The target is an ABC transporter domain-containing protein from Photobacterium.

Target sequence: MPANIYPSSSRYLIFNELRSGFEASSVPPLSVTLQVGQHLAISGVSGCGKSSLLQVIAGLKAPQSGEVLYNDQPIGESALHFWRQQICYFPQQAVMGGECVRDVLHLPWRLKAITHLPLPDEQACLSALRKAGIDVLLEKTIASLSGGEKQRVAIARGLLMQREIWLMDEPTSALDPVGRDHIIQLIEESSLICISVSHDPVWLTSATHVHTMSLSKDECNV

Starting binder: MSIYDEFFDALINAKKKIKSSGYDEDESKKLRKKLFKKLVKFLIKNPKVLKSLINEDKDYSKDELEYLAKNTVLTLFFIMPVDIEPD

A model of the two together, with the target as the first chain:
Amino acid sequence: MPANIYPSSSRYLIFNELRSGFEASSVPPLSVTLQVGQHLAISGVSGCGKSSLLQVIAGLKAPQSGEVLYNDQPIGESALHFWRQQICYFPQQAVMGGECVRDVLHLPWRLKAITHLPLPDEQACLSALRKAGIDVLLEKTIASLSGGEKQRVAIARGLLMQREIWLMDEPTSALDPVGRDHIIQLIEESSLICISVSHDPVWLTSATHVHTMSLSKDECNV
Amino acid sequence: MSIYDEFFDALINAKKKIKSSGYDEDESKKLRKKLFKKLVKFLIKNPKVLKSLINEDKDYSKDELEYLAKNTVLTLFFIMPVDIEPD
């Protein structure tokens, strides 16, 4: 049976010689191509500029140099609005924004941020929670959850938003090893592009690409 | 609940004003920057709201409050991106 047309193009993200301006001079600029299912982890010691580079990728700071391209489209100032709509952002300190689990999961719809998807029903919410590794009632109060449980609820919220790009700032800081391994597996099984900043060696080993920003002691003493 | 209501209503109203303004992208960018600064300042001045949004009950220094307030507003902007589309 003849196949006249092949699907062209996957979704991909290119960083081309990207610098935030807060890197040590010895750190090479970020150059990498990421396809769906791939994970770039940015590693380094505290204060090396990891979060600043993540903020440049998010479009919250202008790069010092280089560029970001999404599906061959440069992400300049005129495209930042579009770009941010592709991103699910996970800060180190999870933002809840509700008193019970249901309210936290529904927050994007309360804020009228998601217009192309219906408000998730109870089964969708419970499915997202299970994927995030947490089994709780939707009426459970947020105040009764541990920091790791709050982070998993935030991840379930991200799953419900169905965005293609995940930006994660120190995603394992509140998780035990079991919770960390679960999120690693979730990302590996998901059809998304992940960019993270981390110093956790197990997390870094799980990434498909690592960009190292740390200086050795010897490099710092030149 | 009511601790969030005024803050979230302000976010929704700001989104409506930017969407309905009919301004070009440069003016919309200025409005979004102004909104970002106002919301961060609001959370720094109202740490009870900030603590409720992150669900943490700790004492924070002034620098910590500024850091947390900025990250909270950024997260909310990704949850509620302000859309202005030319028609």

Everything said here about structures and binding comes from computational prediction, not measurement.

Step 1 pairs N55W with F78V. The binder's loop residue Asn55 hydrogen-bonds to target Lys150 and touches Met96 and Ile142. Its Phe78, in helix 4, nestles among target Ala58, Leu60, Arg84, Ile87 and Tyr89. Is this variant worth pursuing for predicted binding?

Result: No, it is predicted to bind worse, and the starting design remains the current lead. Trp55 reaches target Ala143 and Gly98, but Val78 keeps side-chain contact only with Ile87 and Tyr89. Valine may underfill the pocket, though either swap could be responsible.

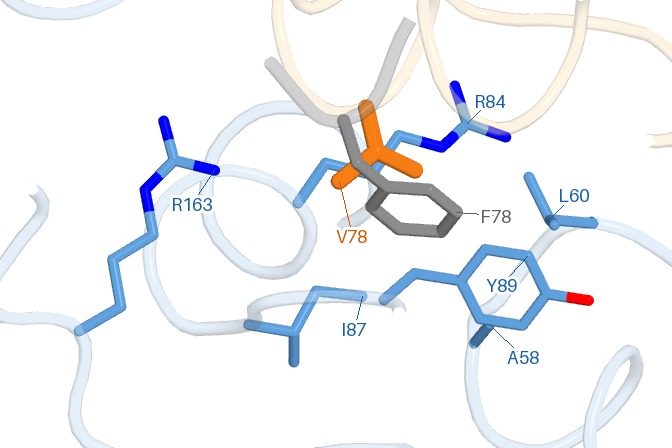
F78V near target Leu60, Ile87 and Tyr89, with the old side chain gray, the new one orange and target residues blue. Throughout, dashed lines are the polar contacts of just the one model drawn; the description keeps to bonds found in a majority of the models.

Step 2 makes E56R in a binder loop, where Glu56 grazes target Gln93. Is the binder predicted to bind better with E56R?

Result: No, about the same, so the swap is not kept. Arg56 hydrogen-bonds to Gln93, but such a bond may gain little over bonding to water.

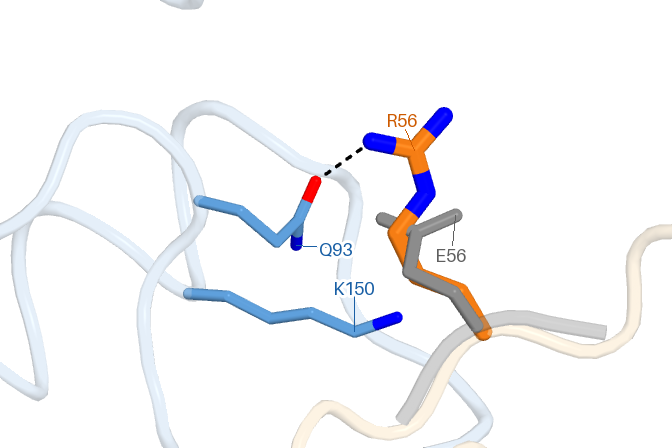
E56R near target Gln93 and Lys150.

Step 3 makes N71Q in helix 4, where the binder's Asn71 hardly reaches target Tyr89. Does N71Q weaken or strengthen the modelled grip?

Result: It strengthens the modelled grip, and this variant becomes the current lead. Gln71 hydrogen-bonds to Tyr89, probably because its extra methylene brings the amide within range.

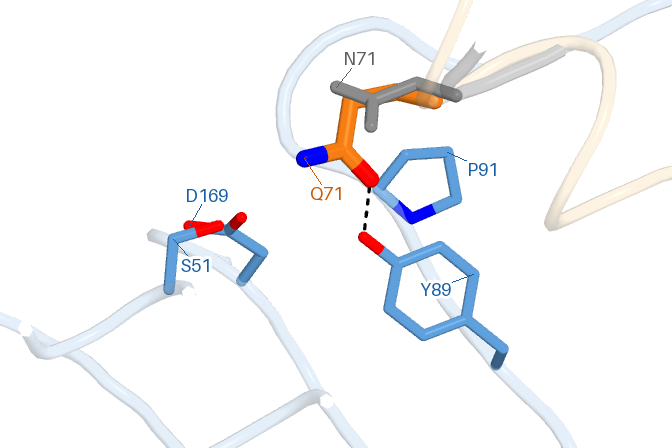
N71Q near target Tyr89 and Pro91.

Step 4 combines K29R and F78W. The binder's Lys29, in helix 2, forms a salt bridge with target Glu77, while Phe78 fills the pocket between target Leu60 and Tyr89. How would the pair change predicted engagement?

Result: Predicted engagement is far weaker, and both swaps are dropped. Arg29 loses the salt bridge, and Trp78 touches only Leu60 and Arg84, giving up the backbone hydrogen bond to target Arg163. The larger ring may not fit, although its effect is not isolated.

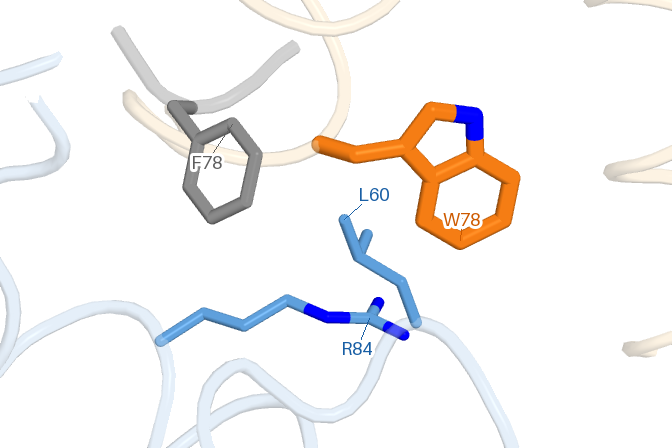
F78W near target Leu60 and Arg84.

Step 5 joins Q71N with D83E. The binder's Gln71 hydrogen-bonds to target Tyr89, and its loop residue Asp83 to target His81. Do these swaps help or hurt in the prediction?

Result: They hurt predicted binding and are discarded. Glu83 spreads across target Leu80, His81 and Arg84, but Asn71 loses the bond to Tyr89. Since Q71N undoes step 3, it probably accounts for at least part of the decline.

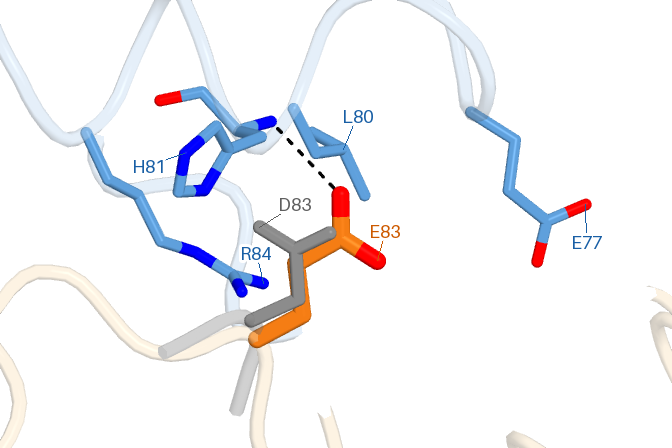
D83E near target Leu80, His81 and Arg84.

Step 6 makes I12D in helix 1, where the binder's Ile12 rests against target Leu111. Is the I12D variant a promising one for predicted binding?

Result: No, it is expected to bind worse and is set aside. Asp12 has no stable partner, and the binder's nearby Phe8 loses target Gly97 and Leu107. A charged side chain likely suits this hydrophobic patch poorly.

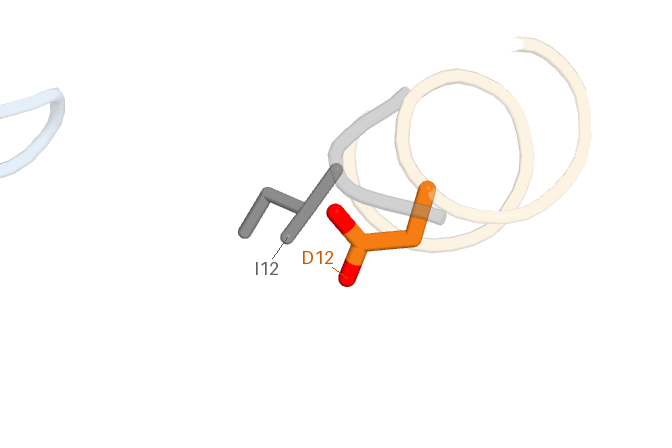
I12D, with no target residue near enough to be drawn.

Step 7 makes P81G in the loop after helix 4, where the binder's Pro81 lies against target Gln85 and Ala113. Is the binder expected to bind better with P81G?

Result: Yes, predicted binding improves, making this the current lead. Gly81 only brushes the target, so its own contacts do not explain the gain. A freer backbone may let neighbors settle: binder Leu76 now meets target Val95, and binder Phe8 meets Arg110.

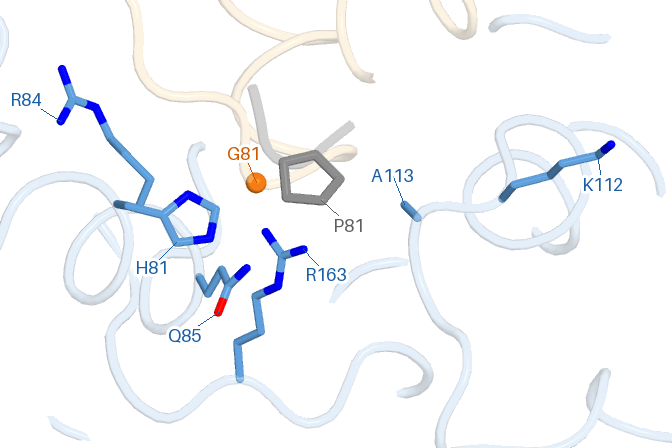
P81G near target Gln85, Ala113 and Arg163.

Step 8 makes D5R in helix 1, where the binder's Asp5 forms a salt bridge with target Arg110. Does D5R loosen or tighten the computed grip?

Result: Neither, the computed grip is essentially unchanged, and Asp5 stays. Arg5 finds no lasting contact, which suggests that the salt bridge contributes little.

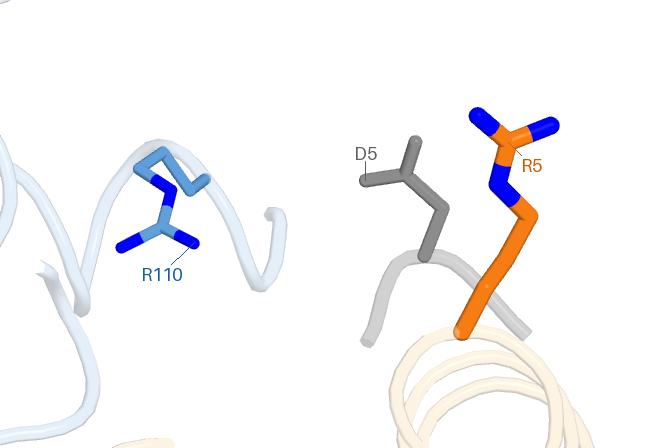
D5R near target Arg110.

Step 9 makes L74M in helix 4, where the binder's Leu74 leans on target Leu60. How would L74M change modelled engagement?

Result: Modelled engagement stays about the same, and the swap is not adopted. Met74 also touches Leu60, so one medium-sized hydrophobic side chain apparently stands in for another.

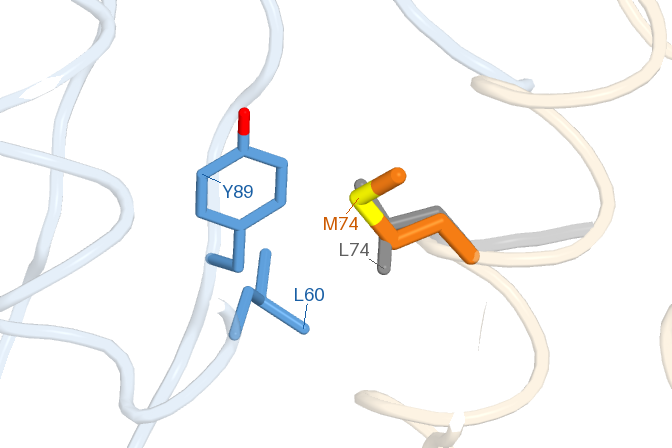
L74M near target Leu60 and Tyr89.

Step 10 pairs V82T with D83P in the binder's last loop. Val82 skims target Arg84, while Asp83 now forms a salt bridge with Arg84 and touches target Leu80. Does the pair help or hurt predicted binding?

Result: It helps in the prediction, and both swaps enter the current lead. Thr82 still only skims Arg84, while Pro83 sits against Leu80, His81 and Arg84. The ring may offer a snug surface and steady the loop, but neither swap can be credited alone.

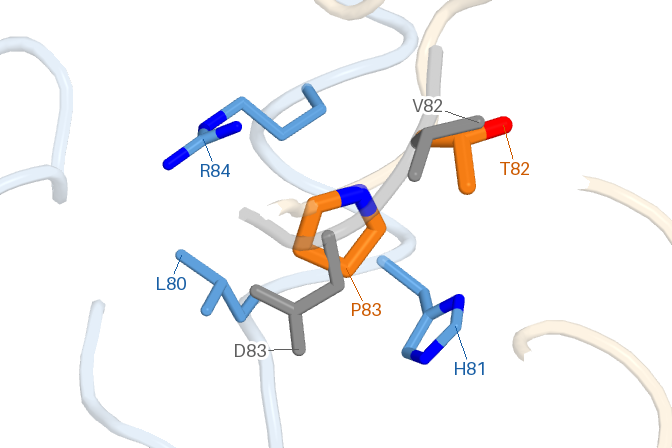
D83P and V82T near target Leu80, His81 and Arg84.

Step 11 makes I12L in helix 1. In the current lead, the binder's Ile12 makes only glancing contact with target Arg110 and Leu111. Is I12L worth pursuing, going by the prediction?

Result: Not for predicted binding, which is about unchanged, so Ile12 stays. Leu12 rests against Leu111. Together with step 6, this suggests that hydrophobic character matters more here than exact shape.

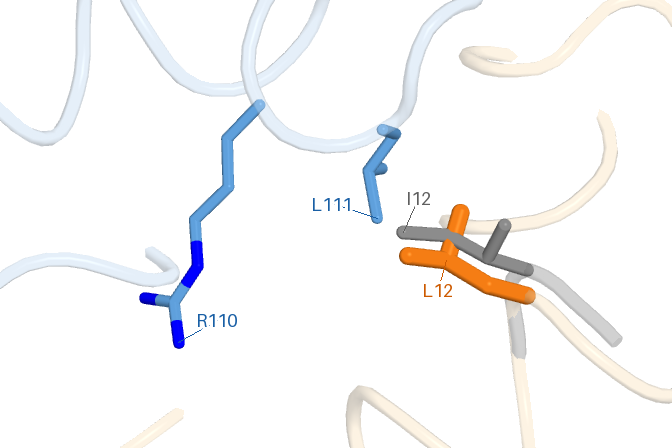
I12L near target Arg110 and Leu111.

Step 12 makes K19D in helix 1, where the binder's Lys19 scarcely meets target His81. Does the modelled binder hold the target better with K19D?

Result: No, predicted binding is much the same, and the swap is left out. Asp19 hydrogen-bonds to His81, but binder Lys15 loses its bond to the backbone of target Lys112, so the changes may cancel.

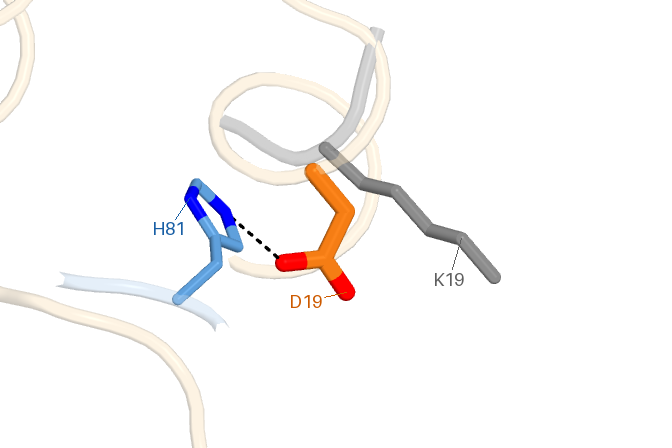
K19D near target His81.

Step 13 makes I79Y in helix 4. The binder's Ile79 contacts target Pro108 and Met161, and its backbone hydrogen-bonds to target Arg163. Is I79Y expected to weaken or strengthen the grip?

Result: It weakens the predicted grip and is not carried forward. Tyr79 trades Pro108 for target Leu107, Leu111 and Arg157, even hydrogen-bonding to the last. These contacts do not explain the decline, though a bulky ring with a polar tip may sit awkwardly in this largely hydrophobic site.

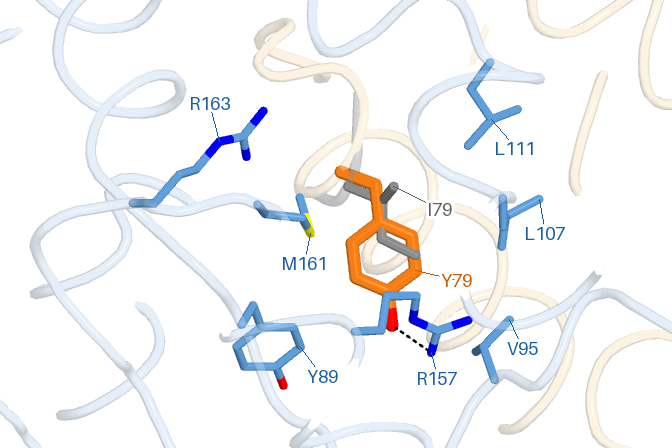
I79Y near target Leu107, Leu111, Arg157 and Met161.

Step 14 makes L74I, again replacing the binder's helix 4 leucine that touches target Leu60. What would L74I do to computed engagement?

Result: It leaves computed engagement about level, so Leu74 remains. Ile74 keeps Leu60 and adds target Tyr89. As in step 9, the position seems tolerant of similarly sized hydrophobic residues.

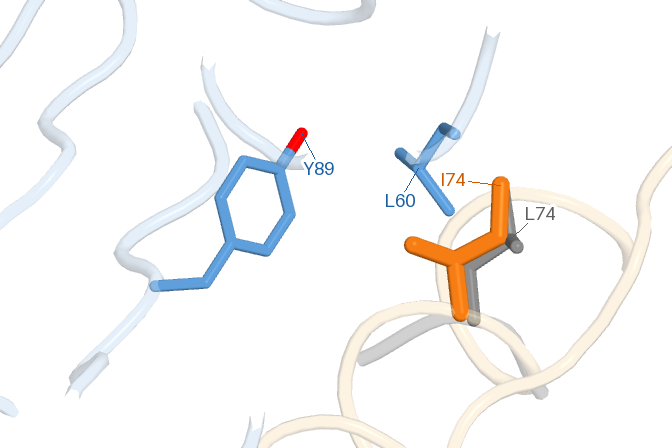
L74I near target Leu60 and Tyr89.

Step 15 combines I54L and L68N. The binder's Ile54, in helix 3, lightly touches the target loop from Gln93 to Met96, and Leu68, in helix 4, lies against target Gln93. Do the swaps help or hurt modelled binding?

Result: Neither, modelled binding holds steady, and they are not kept. Leu54 settles against Gln93 and Val95 while Asn68 largely lets go of Gln93, so a gain may offset a loss.

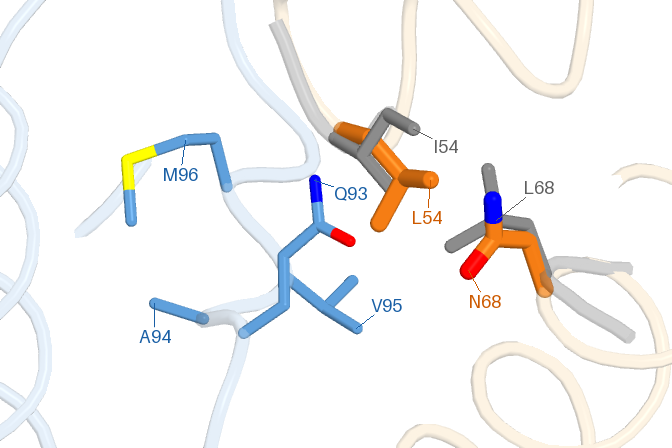
I54L and L68N near target Gln93 and Val95.

The best design is the one from step 10, carrying N71Q, P81G, V82T and D83P. It is predicted to bind far better than the starting design, and its interface is modelled with confidence.

Final binder: MSIYDEFFDALINAKKKIKSSGYDEDESKKLRKKLFKKLVKFLIKNPKVLKSLINEDKDYSKDELEYLAKQTVLTLFFIMGTPIEPD

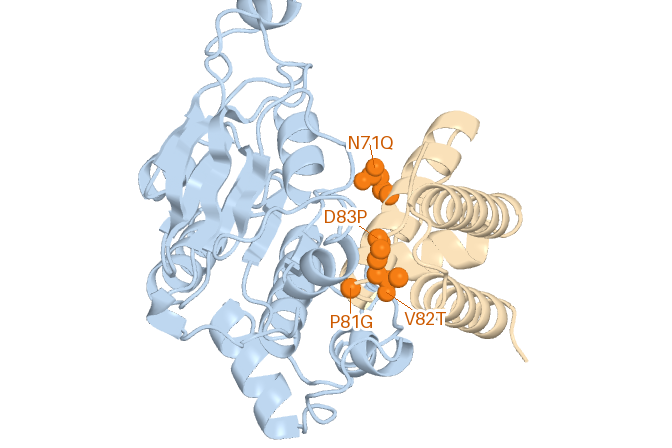
The final complex, with the target pale blue, the binder pale orange and side chains that differ from the start as orange spheres.

The predictions favor a binder whose helix 4 presents mostly hydrophobic side chains. Phe78 fills the target pocket around Leu60, Ile87 and Tyr89, Ile79 meets target Pro108 and Met161, and both hydrogen-bond to target Arg163 through their backbones. Position 74 accepts leucine, isoleucine or methionine. Position 71 favors glutamine over asparagine, although its bond to Tyr89 is not evident in the final model. The following loop does best with Gly81 and with Thr82 and Pro83 together, beside target Leu80, His81 and Arg84.

Elsewhere, binder Leu53 pairs its backbone with target Met96 and Gly97, and Asn55 bonds to target Lys150. Helix 1 covers the target's Leu107 and Leu111 patch with Phe8, with isoleucine or leucine favored nearby at 12.

The predictions argue against aspartate at 12, tyrosine at 79 and, less certainly because those swaps came in pairs, valine or tryptophan at 78. New polar contacts at 19 and 56 bring no computed gain, so an extra hydrogen bond is not by itself a reason to keep a swap.